Student: I'm looking at a nanobody against a stress-response A/B barrel domain-containing protein from Planctomycetia. Residue numbers simply count along each chain shown.
The target sequence: MRTLLAILAISGMLSMTASLRAEEPIIGHMVYFKLKDQSPAAKQKLVEACKKYLTDHEGTVFFAAGVLGESFDRPVNDREWDVALHLVFKNKAAHDKYAVAERHLKFIDENKANWEKVRVFDSEIAPTK
The starting nanobody: QVQLQESGGGLVQAGGSLRLSCKASGITFEENPTTWYRQAPGKERELVALITADGLTNTVDSVKGRFTISRDNVQNTVYLEMNNLKPEDTAVYYCNAFNLRTIDDYWGQGTQVTVSS

Backbone model:
Amino acid sequence: MRTLLAILAISGMLSMTASLRAEEPIIGHMVYFKLKDQSPAAKQKLVEACKKYLTDHEGTVFFAAGVLGESFDRPVNDREWDVALHLVFKNKAAHDKYAVAERHLKFIDENKANWEKVRVFDSEIAPTK
Amino acid sequence: QVQLQESGGGLVQAGGSLRLSCKASGITFEENPTTWYRQAPGKERELVALITADGLTNTVDSVKGRFTISRDNVQNTVYLEMNNLKPEDTAVYYCNAFNLRTIDDYWGQGTQVTVSS
Repeated sequence: MRTLLAILAISGMLSMTASLRAEEPIIGHMVYFKLKDQSPAAKQKLVEACKKYLTDHEGTVFFAAGVLGESFDRPVNDREWDVALHLVFKNKAAHDKYAVAERHLKFIDENKANWEKVRVFDSEIAPTK
Repeated sequence: QVQLQESGGGLVQAGGSLRLSCKASGITFEENPTTWYRQAPGKERELVALITADGLTNTVDSVKGRFTISRDNVQNTVYLEMNNLKPEDTAVYYCNAFNLRTIDDYWGQGTQVTVSS
């Protein structure tokens, strides 16, 4: 091959880079809030805030928010939290736009006073197809 | 002890410019996202601009194109460059650093910006 590094040429040399470009991973963003006030009303307030501020961000593939499932109490269940937020973004760029979005910061600003602990788990999600 | 100190406020005519500074001690802005807020008399405090720990930035629509947030990691200082100022920009401007991992919320004392017509 004349082009040592499949890495550059736009023309016919994009063949190798085209397959690598399909590797842009989907991002899982899983967040678990432990609240200071753990009343049902406070938990529901945070769930509603997640729906108000954290839906409809560009590049979101999936949104869910909810409370700890009390009936799931096996030893393997981590139960040291009150509210869960589950977001999936089409790529890291979409996640990064969400991270700096005004609606996301309003969510934090309006709700952080009741947070005791927040755990964030970000993953590169393997495709299913 | 963590401290945030804003400076650079003052009186300016409409169309003018100011640069606000927020200097930190006891934390680093490289490790803590930073937000500028403002509060006009009788109004709620509102978001203006942010910079994340890893350097992503944004500004609210009402100041987009006029205000720019930036950071100097050597000086441990965050800036708000304000151009084409309008009377509605008159407020006390506050620097905030919030660490989501530790739930630490730090505020400066604020700096007054007054824009005359």
How does this starting design sit?

Tutor: In the model, it covers a patch formed by target helices and a neighbouring strand region. Binder L50 and L56 in CDR2 pack on target V100, L50 also reaching L105 and L56 reaching D96. N58's side chain hydrogen-bonds to V100's backbone. In CDR3, F98 lies on I108, K112 and W115, L100 and I103 pack on W115 and V118, and D105 forms a salt bridge with K112. From the framework, Y37 packs on D109, L47 on L105 and V60 on E102. Structures and outcomes alike are computed estimates of interface quality; no experiment stands behind them.

Student: The first step combines L56K, N96E and F98N. L56 packs on target D96 and V100, N96 grazes K112, and F98 covers I108, K112 and W115. Do these substitutions weaken or strengthen the grip?

Tutor: They weaken it, by a large predicted margin, so the template stays. The model can't place the variant reliably, so there are no new contacts to read. A likely reason is that K56 and N98 put polar groups where greasy side chains had packed.

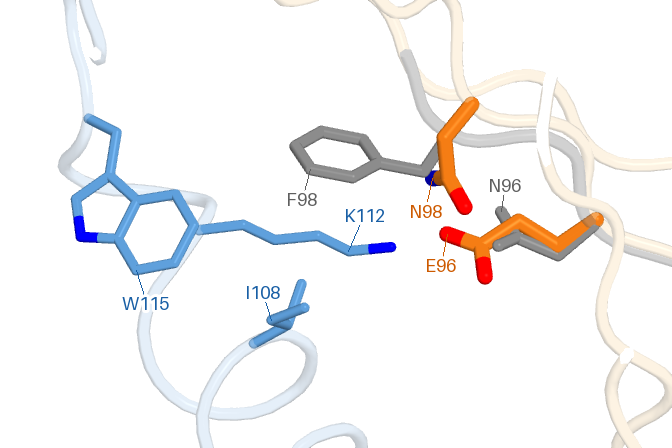
F98N and N96E on the variant laid onto the earlier design's pose, near target I108, K112 and W115; old side chains are gray, new ones orange and target residues blue. Here and below, any dashes link polar atoms that lie close in one sampled model; a bond that most other predictions lack is treated as absent in the text.

Student: Next come T57M, L100F and I103M. T57 only brushes target V100, while L100 and I103 both pack on W115 and V118. Is binding preserved?

Tutor: Preserved and plainly improved, by prediction, so all three substitutions enter the template. M57 still only brushes V100, F100 now packs on I108, and M103 covers W115, E116 and V118. F98 loses its packing on I108 and W115, so the gain isn't simply more contact. F100's broad aromatic side chain may help, but the three changes can't be separated.

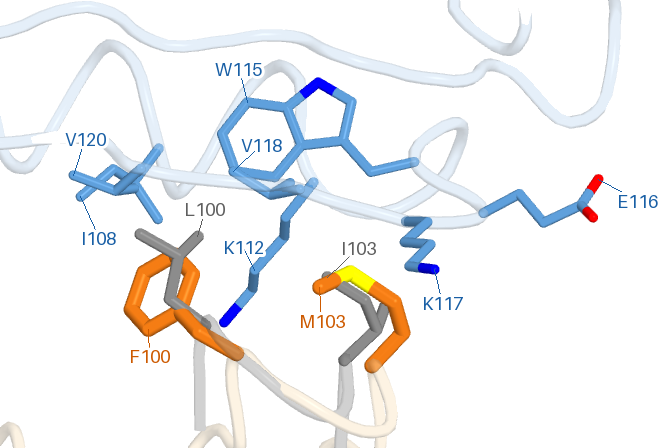
L100F and I103M beside target I108, W115, E116 and V118.

Student: Now L56K with F100W. L56 packs on D96 and V100, and F100 on I108. Does the pair make this a weaker binder?

Tutor: Yes, much weaker in the computed ranking; the template is unchanged. No trustworthy placement emerges. K56 swaps a greasy side chain for a charged one, which probably costs packing against V100, even with acidic D96 nearby. W100's share of the loss is unknown.

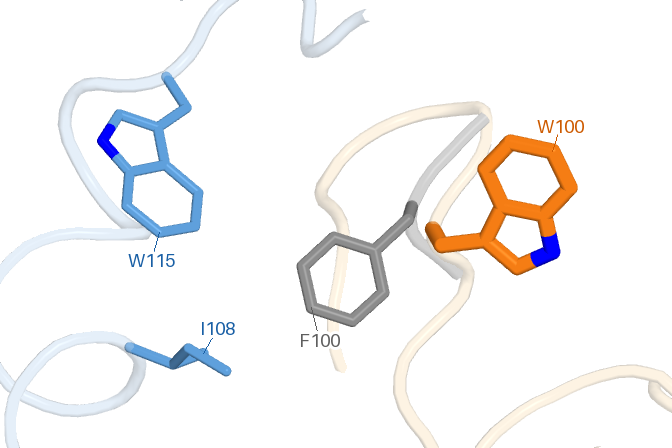
F100W on the variant laid onto the earlier design's pose, near target I108 and W115.

Student: This step brings M57F, N58P and F100T. M57 brushes V100, N58 hydrogen-bonds to V100's backbone and packs on V100, and F100 packs on I108. Do they improve recognition?

Tutor: No, predicted recognition worsens sharply, and the template stands. The variant's pose is too uncertain to interpret. One plausible cause is that P58 has no side-chain group able to replace N58's hydrogen bond.

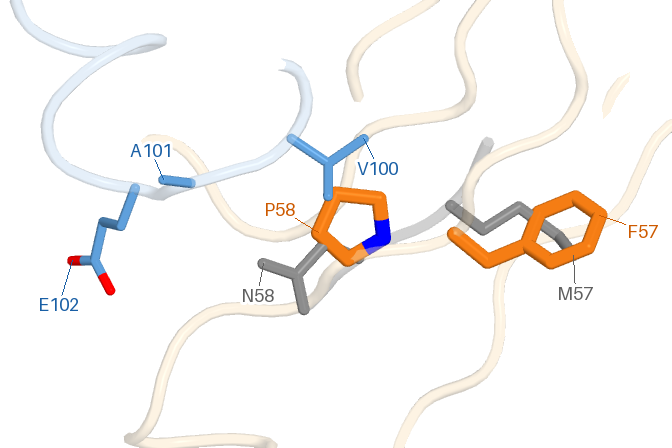
N58P and M57F on the variant laid onto the earlier design's pose, near target V100, A101 and E102.

Student: Then L50F, T52V and L56H. L50 packs on V100 and L105, T52 touches V100 lightly, and L56 packs on D96 and V100. Would ordering this version give me a better binder?

Tutor: No, a far worse one is expected, so the template holds. Again the model commits to no dependable arrangement. H56 is more polar than L56, which may suit the contact with V100 poorly, though F50 and V52 could also contribute.

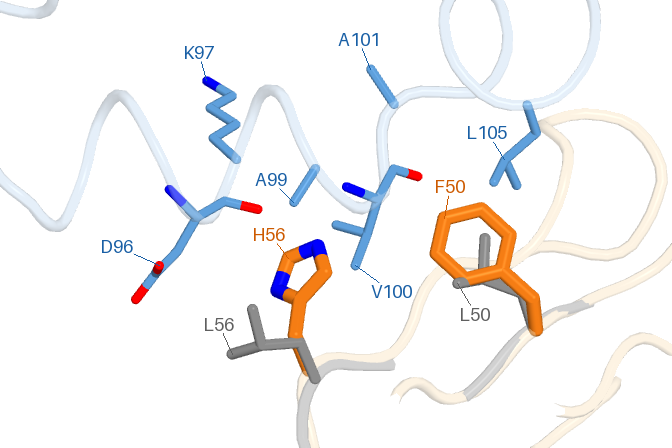
L50F and L56H on the variant laid onto the earlier design's pose, near target D96, V100 and L105.

Student: What do N58W and F100Q do to binding? N58 supplies the hydrogen bond to V100's backbone, and F100 packs on I108.

Tutor: They weaken it greatly, according to the predictions, and the template carries on. The new contacts can't be read with confidence. Q100 offers a polar group where an aromatic one had packed on I108, and W58 is much bulkier than N58; either could be to blame.

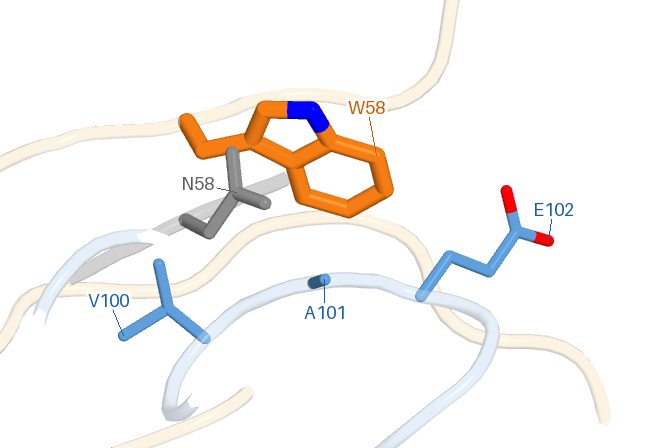
N58W near target V100, A101 and E102.

Student: M57Y and N58K are next. M57 brushes V100, and N58 both packs on V100 and hydrogen-bonds to its backbone. Is the grip weaker or stronger?

Tutor: Weaker, by a plain computed margin, so neither is kept. Here the pose is readable: Y57 still brushes V100 and K58 still packs on it, but the hydrogen bond is gone. That loss is the likeliest explanation.

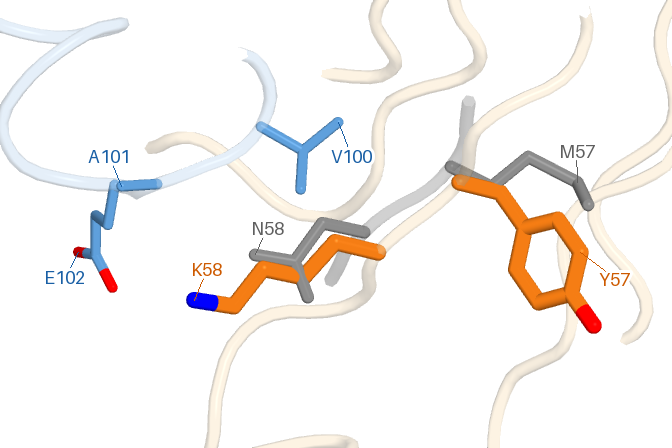
N58K and M57Y near target V100, A101 and E102.

Student: The next step pairs P33L with M103V. P33, in CDR1, has no steady target contact; M103 packs on W115, E116 and V118. Is binding preserved?

Tutor: Preserved and much improved, as modelled, so both join the template. L33 lightly reaches L105 and I108, and V103 packs on W115 and K117. Elsewhere, T35 gains packing on L105, and F98 regains I108 and W115. L33 probably adds greasy surface near apolar residues, but the pair's effects aren't separated.

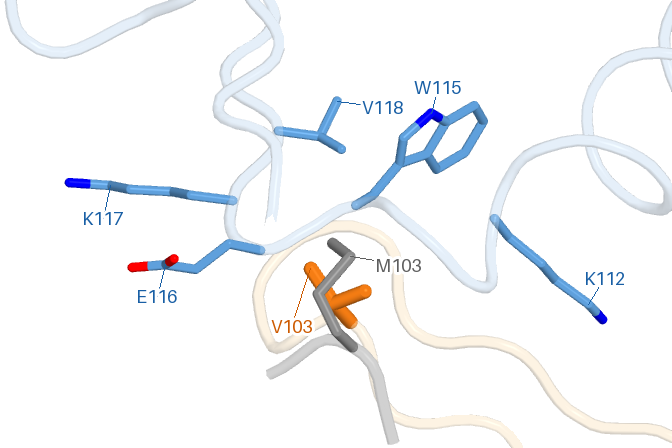
M103V near target K112, W115, E116, K117 and V118.

Student: Does L50F with L56N make a weaker binder? L50 packs on V100 and L105, and L56 on D96 and V100.

Tutor: Yes, a weaker one is predicted, and the template remains. F50 keeps both of L50's contacts, but N56 only grazes D96 and V100, as expected of a smaller, polar side chain. T35 also loses L105, and binder D61 comes near target E102, two negative charges side by side. L33 does gain packing on I108.

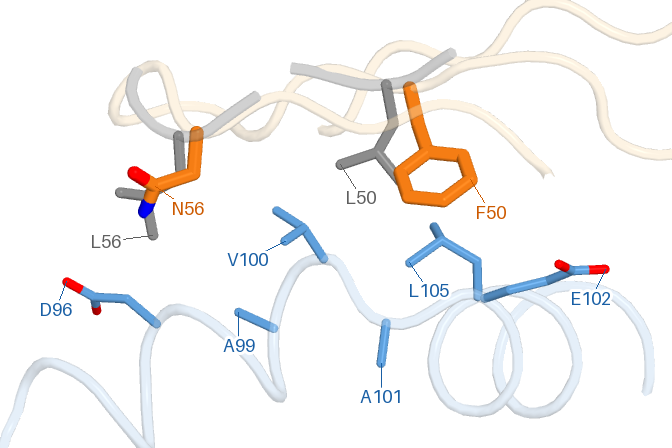
L50F and L56N near target D96, V100, E102 and L105.

Student: Now L33F, T35L and F100L. L33 lightly touches L105 and I108, T35 packs on L105, and F100 covers I108 and W115. Do these confer improved recognition?

Tutor: No, recognition is predicted to be far worse; the template stays. Yet F33 packs on H104 and L105, L35 keeps L105, and L100 packs on W115 and V118, giving up I108. The contacts don't account for so large a drop.

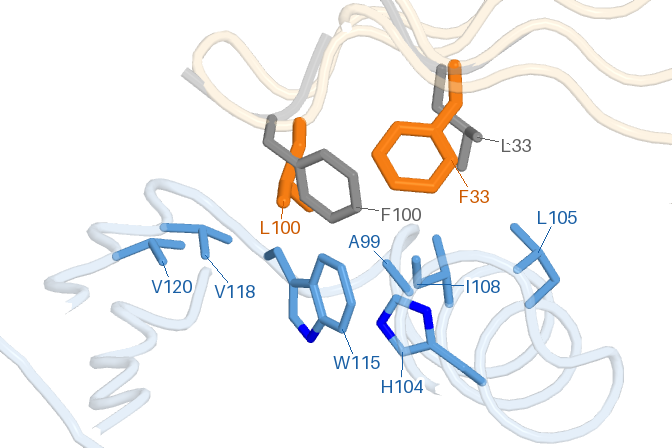
F100L and L33F near target H104, L105, I108, W115 and V118.

Student: Would ordering L56R, F98Q and F100Y together give me a better binder? L56 packs on D96 and V100, F98 on I108, K112 and W115, and F100 on I108 and W115.

Tutor: No, a far worse binder is the computed answer, so nothing carries over. The placement is unreliable. R56 and Q98 probably trade apolar packing for polar groups that this surface doesn't repay.

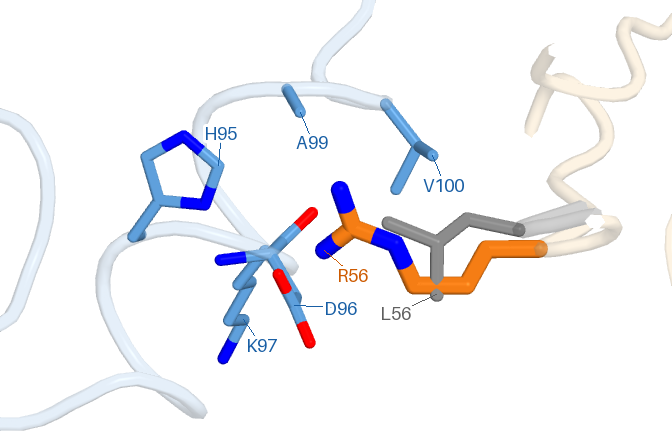
L56R on the variant laid onto the earlier design's pose, near target D96, K97 and V100.

Student: What do N58A and V103F do? N58 holds V100 through packing and a hydrogen bond, and V103 packs on W115 and K117.

Tutor: They weaken predicted binding severely, leaving the template as it was. F103 actually touches more, reaching W115, E116, K117 and V118. But T35 loses L105, F98 loses W115 and D105 loses its packing on K112. A58 still packs on V100 but can't make the side-chain hydrogen bond, a likely part of the cost.

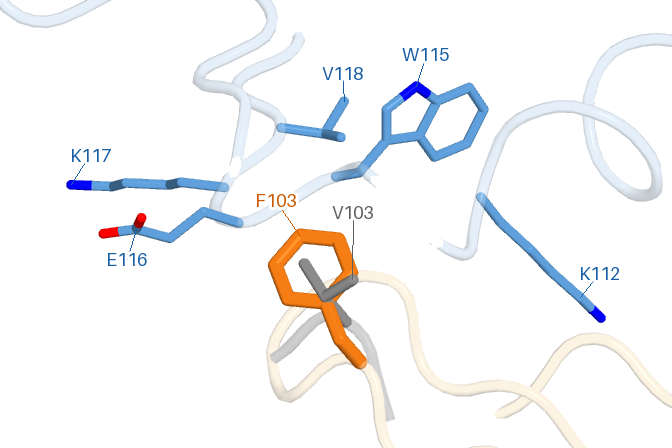
V103F near target K112, W115, E116, K117 and V118.

Student: Next, N58D and F98Y. N58 has the same two links to V100, and F98 covers I108, K112 and W115. Weaker or stronger?

Tutor: Much weaker, the model suggests, so the template is kept. D58 packs on V100 without the hydrogen bond, and Y98 keeps K112 and W115 but loses I108. T35, L47 and V103 also lose packing, and D61 again nears like-charged E102. The missing hydrogen bond probably matters, though it can't be the whole story.

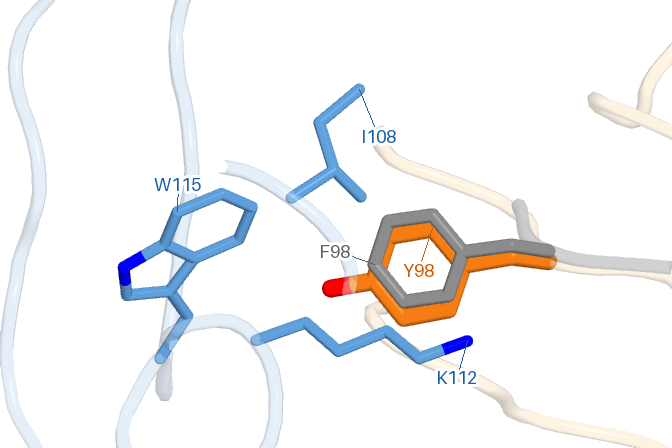
F98Y near target I108, K112 and W115.

Student: Is binding preserved with T28L, D54A and F100G? T28 and D54 have no steady target contact, while F100 packs on I108 and W115.

Tutor: No, it's predicted to be reduced, plainly rather than drastically, and the template stands. L28 and A54 still touch nothing steadily. G100 barely meets V118, and T35 loses L105. Removing F100's side chain is the likeliest cause.

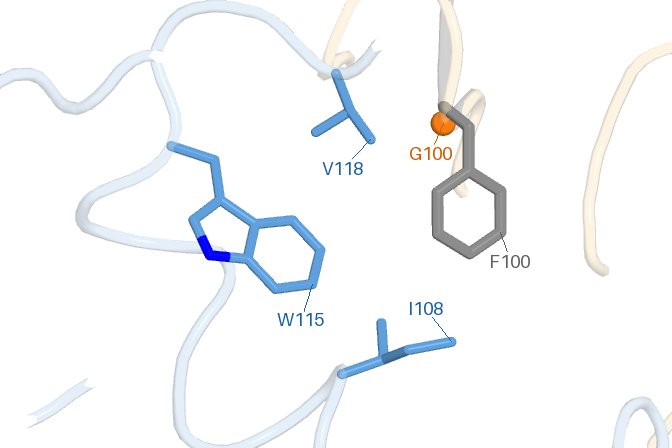
F100G near target I108, W115 and V118.

Student: And N96H, F98Y and F100Y: do they make it a weaker binder? N96 grazes K112, F98 packs on I108, K112 and W115, and F100 on I108 and W115.

Tutor: Yes, far weaker by prediction, so none is adopted. H96 still grazes K112 and Y98 keeps all of F98's contacts, but Y100 loses W115 and T35 loses L105. The added hydroxyls may sit poorly on an apolar surface, though the contacts only partly explain the size of the fall.

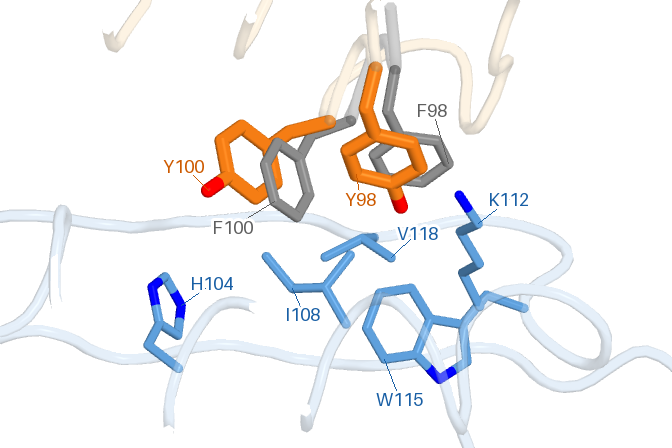
F98Y and F100Y near target H104, I108, K112, W115 and V118.

Student: So which design comes out best overall?

Tutor: The template formed at the P33L and M103V step, predicted to be far better than the start. Relative to the start, it carries P33L, T57M, L100F and I103V.
The final nanobody: QVQLQESGGGLVQAGGSLRLSCKASGITFEENLTTWYRQAPGKERELVALITADGLMNTVDSVKGRFTISRDNVQNTVYLEMNNLKPEDTAVYYCNAFNFRTVDDYWGQGTQVTVSS

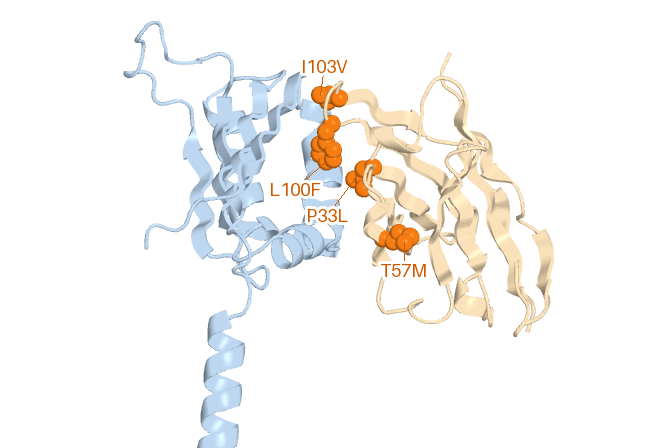
The whole final complex, target pale blue and binder pale orange, with side chains that differ from the start as orange spheres.

Student: What does this target want from a binder, then?

Tutor: The predictions favor a greasy surface with a few precise polar links. Keep L50 and L56 over V100, with L50 and L47 also on L105. Every replacement tried at 56 is polar or charged, and each accompanies a loss. Keep N58 for its hydrogen bond to V100's backbone: P, W, K, A and D all appear in losing combinations.

In CDR3, the predictions favor F at both 98 and 100, over I108 and W115. Polar replacements fare badly there, and even Y does, always in company. At 103, a modest aliphatic side chain such as V looks best, while the larger F appears only in a loss. L33 seems helpful near L105 and I108. D105 is worth keeping opposite K112 for the salt bridge, although no step tests it, and negative charge is best kept away from E102.

Hold these lessons loosely: every step changes at least two residues, so no single substitution is proven responsible.